# An antibody Fv against ribosomal protein uL29

The starting design was an antibody Fv modelled against large ribosomal subunit protein uL29 from Cyanobacterium. Its heavy chain sat on an acidic, largely helical stretch near the target's N-terminus, while its light chain reached toward the C-terminal region.

Target sequence: MAYRSIAEARNLSDEELTAEITSAKQKLFQLRLAQTTGRLEKPHEFKHTRRWVAQLLTIQTERQKGIVRKTTSNIGA

Starting design: VH: EVQLVESGGGLVQPGGSLRLSCAASGFDFSGAFIHWVRKAPGKGLEWVARIYVPHDITRYADSVKGRFTISADTSKNTAYLQMNSLRAEDTAVYYCSREDFEVPNGLAYWGQGTLVTVSS VL: DIQMTQSPSSLSASVGDRVTITCRASQDISDMLAWYQEKPGKAPKLLIYSADTLQSGVPSRFSGSRSGTDFTLTISSLQPEDFATYYCQQNVRGSMTFGQGTKVEIK

Modelled complex:
């Protein structure tokens, strides 16, 4: 339920990152469907999942570009 | 309080099999990274295997690939190391350990270890 | 695979000495390095994580530093309880490699 941190995302292997991105995107799709049909029971879960997807994609882009950051630093800091 | 308790060590002949258990408590096991690390007599620490429990994604040291399998059972909060085709050089104390993203790039939590002896 | 080359393999020192142990990574690992103390019959104890951050409960005489791919563990004033073997360890993207270890013997 709590926000997952970018530090956790940086600990993921490339394979783990890919699996998390796929899983988080699927969850986000289901939450968007529930929102569109008026069935969204936990709106904060949608916000949390969107943030997690964004963090994962940021890490993926960093790795594709060869960017190496300190474990706890924010992206672009 | 985070606790990790290893069990299942013992004496086994070369070519044999053994399954180690790591019973976990005090943290969210279903979201965890669990490791096995070993210490052979007269040798240094060697990382053995890692599992990312949410997706059952595993990684192994080259020295054990194809022979060892790490797994997790979230209903029992327990990780396992299945060791097949054991060799004399696998003799070691085996520790399970947990990554903590609040202590990044370090293994802060360790069990007491369980001894595996591979000898004819 | 990332290899960690640790030196020296052993050293002897007196209580009060400044002790320095080095670890070199075979490629850039950023600050993704930890230091451990291992004593006979006990599980390894984390000393330093993220290259230079002191773990809670570890005496301030321990410190870590990084210069490129070279990492250093320093004990500023060696104490009798610091007789142990020390290891560096990298954790880049879930890859784990320990150095060979440095045995510190107290004269």

Binder residues carry the prefix H: or L: for the heavy or light chain, and target residues have none. Numbering is sequential along each chain and follows no antibody scheme. All structures were predicted, and effects on binding were inferred from their computed interfaces rather than measured.

In the heavy chain, H:F33 rested on L12 and H:F101 on E8. H:R50 formed a salt bridge with E16 and a hydrogen bond to the N11 backbone. H:Y52, H:H55 and H:I57 covered the helix face bearing E15, E16, A19 and E20. Toward the other end of the target, H:P104, H:N105 and L:D31 gathered around T71, and L:S30 bonded to the R69 backbone. L:R93 lay between D14 and R63.

Each step applied one or more swaps to the reference, the best design up to that point.

## The light chain contacts and the L12 surface

Step 1 combined L:S30D/L:R93Y, and predicted affinity fell. The serine had bonded to the R69 backbone, and the arginine had paired with D14 while lying against the like-charged R63. The variant could not be placed reliably on the target, so its contacts were unknown and neither swap could be singled out.

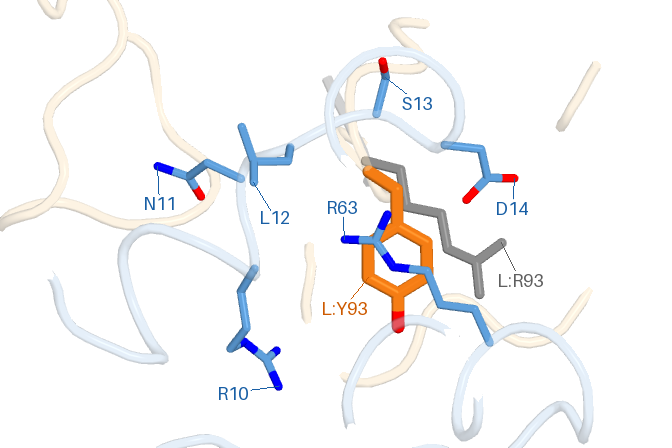
The L:R93Y swap beside L12, S13, D14 and R63, with the old side chain gray, the new one orange and target residues blue. These views use one predicted model apiece and draw its polar contacts as dashes; some don't hold up in repeat predictions, and the text doesn't count them.

Step 2, L:R93G alone, was predicted to be harmful. Glycine removed the possible repulsion from R63, but also the packing there and the salt bridge to D14, and no dependable pose emerged. A substantial side chain probably helped seat this loop, which glycine may also have made more flexible.

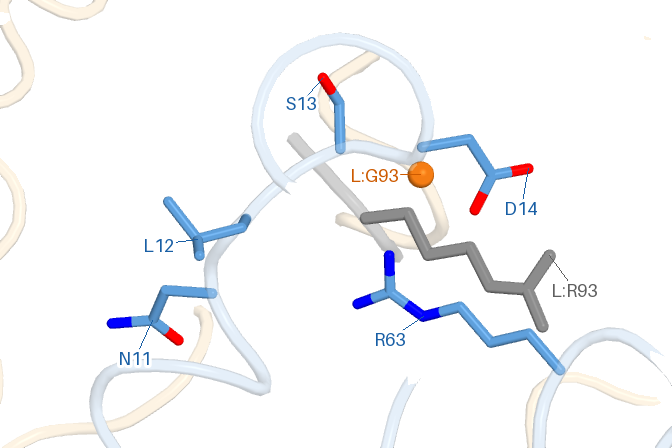
The L:R93G swap near S13, D14 and R63.

In step 3, H:Y52L/L:S30W ranked lower. The tyrosine had lain across L12 and E16 and hydrogen-bonded to E20, a bond that a leucine side chain cannot make. Tryptophan put a bulky ring where serine had met the R69 backbone. Either change might have been responsible, and the modelled complex was too uncertain to separate them.

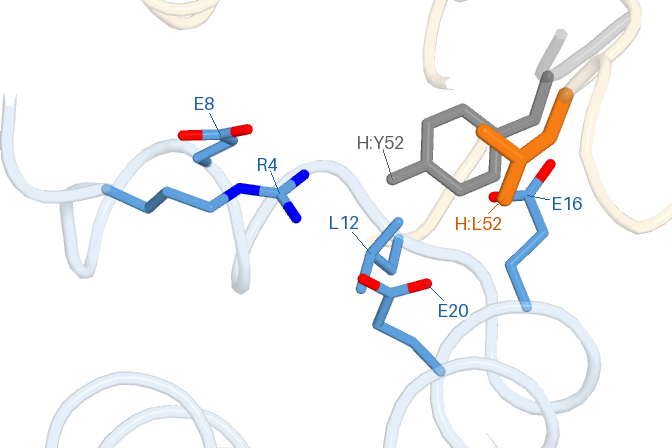
The H:Y52L swap among L12, E16 and E20.

## Around N11 and E16

Step 4 introduced H:F33Y/L:M96V, and predicted affinity rose. Where phenylalanine had rested on L12, H:Y33 lay against E16 and hydrogen-bonded to it, as a hydroxyl readily does with a carboxylate. N11 gained bonds from H:E99 and H:N105 while losing its backbone bond to H:R50, and L:R93 picked up contact with L12. Neither methionine nor valine at L:96 touched the target consistently. The tyrosine was thus the more visible explanation, although an indirect effect of the valine remained possible. Both swaps entered the reference.

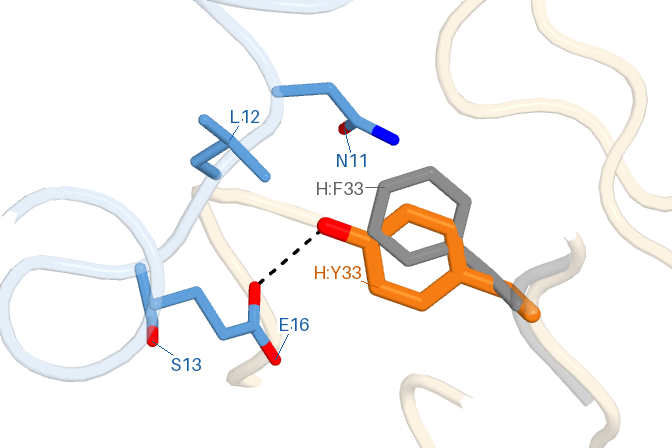
The H:F33Y swap beside N11, L12, S13 and E16.

With H:R50F/H:P104A in step 5, predicted affinity fell sharply. H:R50 had supplied a salt bridge to E16, and H:P104 had leaned on T71. No trustworthy arrangement was found for the variant. Losing a positive charge beside an acidic helix was a plausible cause, but the loss of proline's restraint on CDR-H3 could also have contributed.

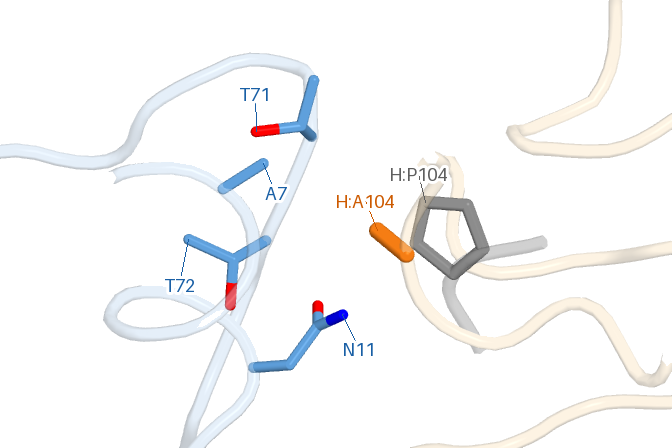
The H:P104A swap with A7, N11, T71 and T72.

Step 6, H:Y33F/L:D31E, was expected to hurt. The restored phenylalanine lay on N11 and L12 and gave up the bond to E16. The longer L:E31 still touched K70 but lacked aspartate's hydrogen bonds to T71, and L:R93 left L12. New bonds from H:R50 to the N11 backbone and from H:Y52 to R4 apparently did not compensate. The result fitted a preference for a polar partner to E16 at H:33, without isolating it.

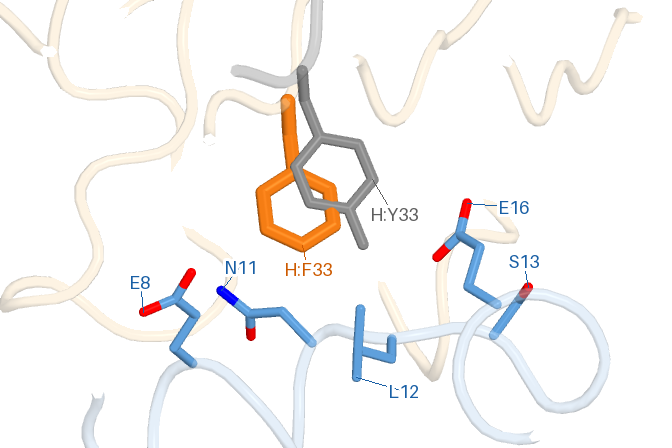
The H:Y33F swap near N11, L12 and E16.

Step 7 paired H:R50G/L:R93S and ranked far lower. The heavy chain arginine had been bridged to E16, while the light chain one had lain against L12 and R63. With both cut back to small residues, the Fv had no well-defined placement. As in step 5, a large drop accompanied the loss of H:R50, but again another swap came with it.

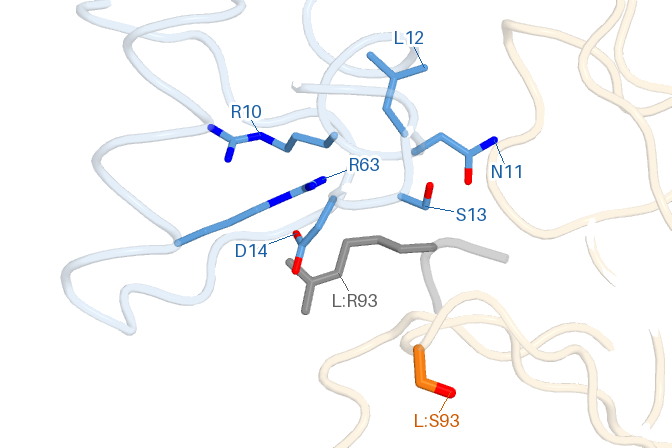
The L:R93S swap near L12, D14 and R63, with the variant laid onto the earlier design's pose.

## The helix face from E15 to E20

In step 8, H:I57W was predicted to be very harmful. Isoleucine had fitted against E15 and E16, whose side chains offer nonpolar carbons below their charged tips. The variant's position was unresolved, but an indole may simply have been too large for that spot.

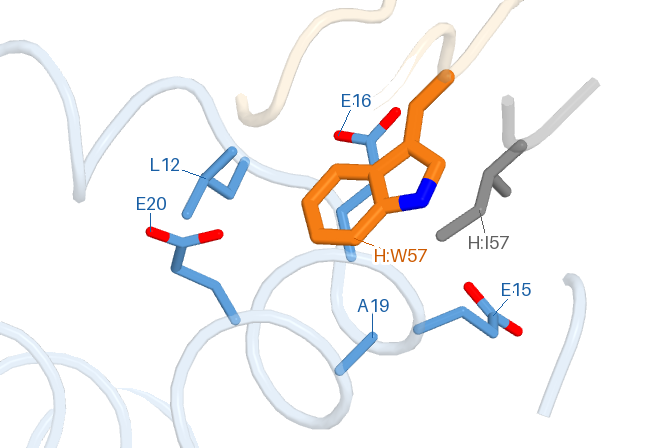
The H:I57W swap facing E15, E16, A19 and E20.

Step 9 tried H:I57H, and predicted affinity fell steeply. Once more, the packing on E15 and E16 gave way to an uncertain pose. Histidine is much smaller than tryptophan, so bulk alone seemed insufficient to explain both results. Together they suggested a preference for a branched aliphatic shape over a flat ring.

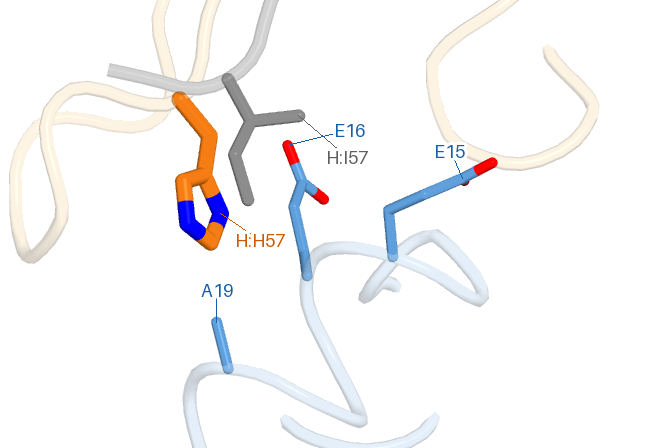
The H:I57H swap facing E15, E16 and A19.

Step 10 combined H:H55L/L:R93Y and ranked higher. Leucine kept histidine's contact with A19 and E20 without its hydrogen bond, and a nonpolar side chain is a natural neighbor for an alanine methyl group. L:Y93 settled on L12 and S13, ending the close approach of like charges at R63. H:F101 gained contact with A7, while the bonds from H:N105 to N11 and from L:D31 to the T71 backbone disappeared. Both swaps were carried forward, with the credit unresolved. L:R93Y had also been part of the lower-ranked pair in step 1, a reminder that a pair's outcome need not describe each member.

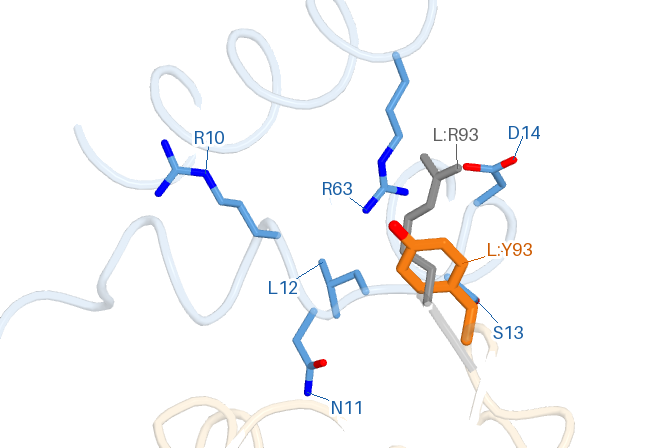
The L:R93Y swap with L12, S13, D14 and R63.

Step 11, H:Y52W, was expected to hurt badly. Tryptophan retained the contacts with L12, E16 and E20, including a hydrogen bond to E20, and also reached E8. The pose shifted, however. H:Y33 exchanged its backbone bond at N11 for one at S13 and touched L12, H:L55 reached S23, and L:Y93 came away from L12 and S13. The larger ring seemed to have kept its own contacts at the cost of the surrounding fit.

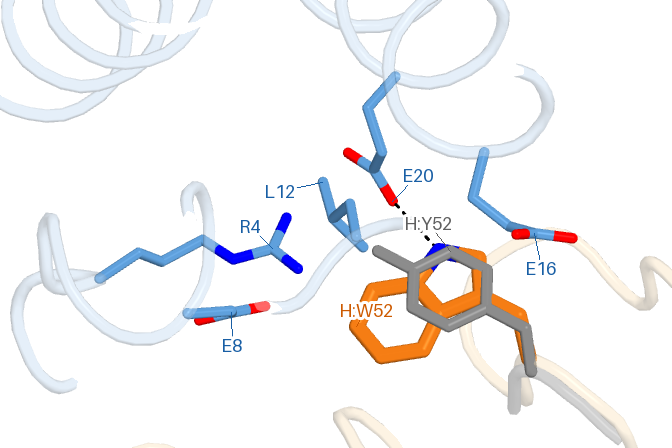
The H:Y52W swap among E8, L12, E16 and E20.

H:Y52R, in step 12, ranked far lower. Arginine might have looked a good match for E16 and E20, yet the variant yielded no reliable complex. Taken with the tryptophan result, this suggested that the site needed a ring of tyrosine's size, able to cover L12 while offering a hydrogen bond to E20.

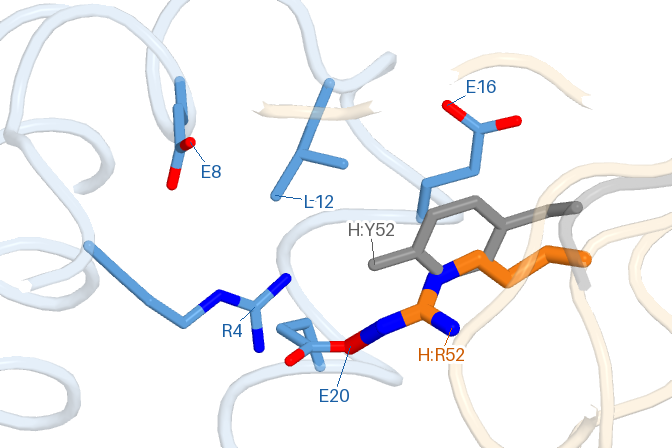
The H:Y52R swap among R4, E8, L12, E16 and E20.

## The loops near the target's C-terminal tail

Step 13 made the swap L:D52L, which was predicted to be harmless but brought no gain. Aspartate had made no lasting contact, and leucine only grazed S73. This position probably lay too far out for its chemistry to matter much, and the reference kept the aspartate.

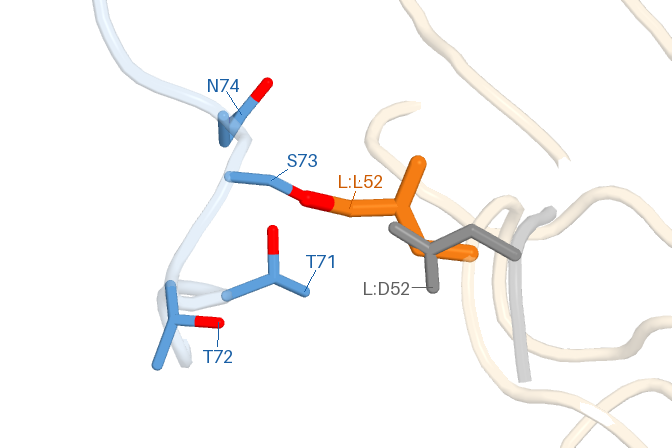
The L:D52L swap near T71, T72, S73 and N74.

After H:P104M in step 14, predicted affinity fell by a wide margin. In the reference, proline only brushed N11, whereas methionine lay against R32 and F46 in a different binding pose. Proline's value may therefore have come from shaping CDR-H3, which would also fit the drop in step 5.

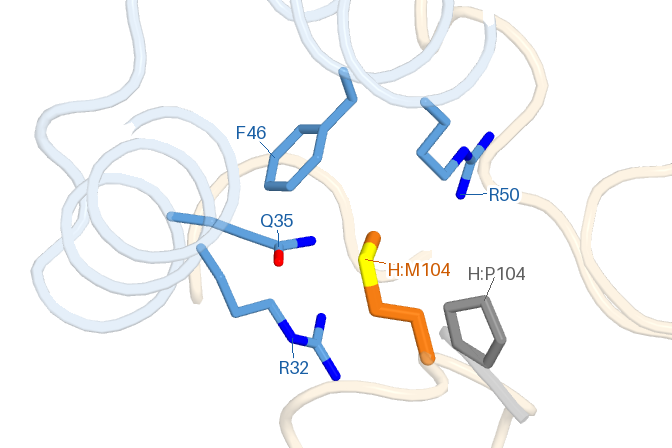
The H:P104M swap with target residues R32, Q35, F46 and R50, the old binder laid onto the new pose.

Step 15, L:S50I, ranked lower. Serine had scarcely reached T72, while isoleucine pressed against T71 and T72, and L:M32 also met T71. Meanwhile L:Y93 lost its hold on L12 and S13. Extra packing on the polar tail was apparently a poor exchange for contact nearer the center.

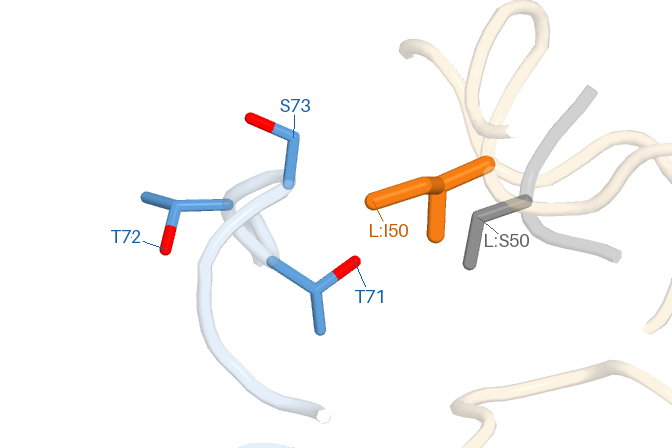
The L:S50I swap beside T71, T72 and S73.

## The segment from N11 to E16

Step 16 introduced H:Y33K, which was predicted to be helpful. By then the tyrosine was bonded to both the N11 backbone and E16. Lysine preserved the backbone bond and turned the E16 contact into a salt bridge, although L:Y93 lost contact with L12. Its compact charged tip on a flexible chain probably suited the space between backbone and carboxylate. This variant became the reference.

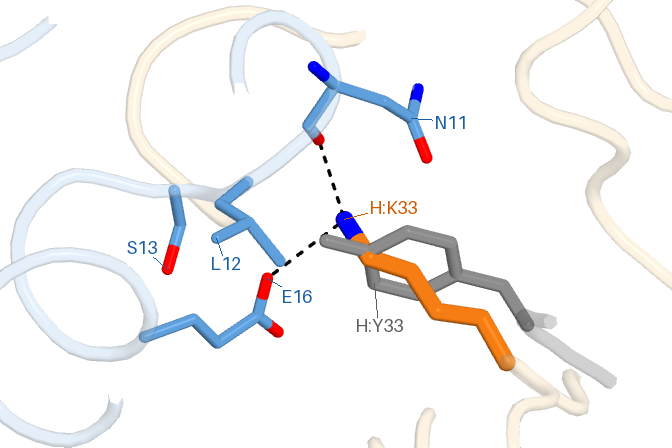
The H:Y33K swap beside N11, L12, S13 and E16.

In step 17, H:K33R was predicted to be strongly harmful. Arginine made the same kinds of contact with the N11 backbone and E16, but the neighboring bond from H:E99 to N11 was lost. The broader guanidinium group may have disturbed that network, though the contacts hardly explained so large a drop. Positive charge alone was evidently not enough.

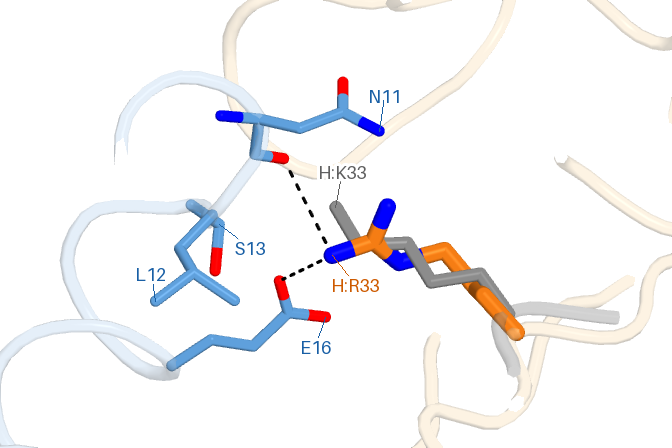
The H:K33R swap beside N11, L12, S13 and E16.

Step 18, L:Q55H/L:Y93R, left predicted affinity about level. Neither residue at L:55 engaged the target steadily. L:Y93 had only skimmed D14, whereas arginine lay against it and formed a salt bridge, again close to the positive R63. L:D31 gained a salt bridge to K70, L:S50 a backbone hydrogen bond with K70, and H:P104 contact with T72, but H:R59 lost its salt bridge to E15. Gains and losses seemed to cancel, and the reference was unchanged.

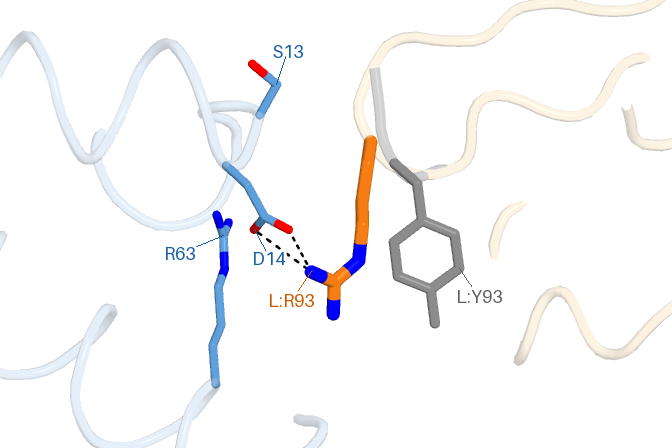
The L:Y93R swap with S13, D14 and R63.

## The interface as a whole

The best design was the one from step 16, which ranked far higher than the start and had a confidently predicted interface. It differed from the start by H:F33K/H:H55L/L:R93Y/L:M96V.

Final design: VH: EVQLVESGGGLVQPGGSLRLSCAASGFDFSGAKIHWVRKAPGKGLEWVARIYVPLDITRYADSVKGRFTISADTSKNTAYLQMNSLRAEDTAVYYCSREDFEVPNGLAYWGQGTLVTVSS VL: DIQMTQSPSSLSASVGDRVTITCRASQDISDMLAWYQEKPGKAPKLLIYSADTLQSGVPSRFSGSRSGTDFTLTISSLQPEDFATYYCQQNVYGSVTFGQGTKVEIK

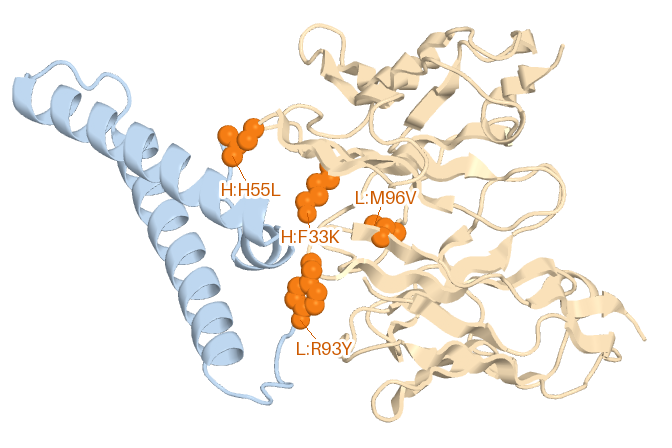
The whole final complex, with the target pale blue, the binder pale orange and the side chains that differ from the start as orange spheres.

The predictions favored a binder whose heavy chain carried the interface, along the target from A7 to E20. The acidic helix was met by precisely placed positive charges, with H:K33 and H:R50 on E16 and H:R59 on E15. At H:33, lysine was preferred to tyrosine and strongly preferred to arginine. N11 was held by hydrogen bonds from H:K33 and H:E99, with H:F101 covering A7, E8 and N11.

Around these polar contacts, the favored side chains were tyrosine at H:52, isoleucine at H:57 and proline at H:104. Leucine suited H:55 over A19, although it was tested only in a pair. At L:93, tyrosine and arginine both appeared workable, whereas glycine was disfavored.

The predictions argued against rings at H:57, tryptophan or arginine at H:52 and, on the evidence of paired swaps, removing H:R50. Hydrophobic additions facing the C-terminal tail brought no predicted benefit. On this acidic surface, an added positive charge was favored only where the side chain's shape also appeared to fit.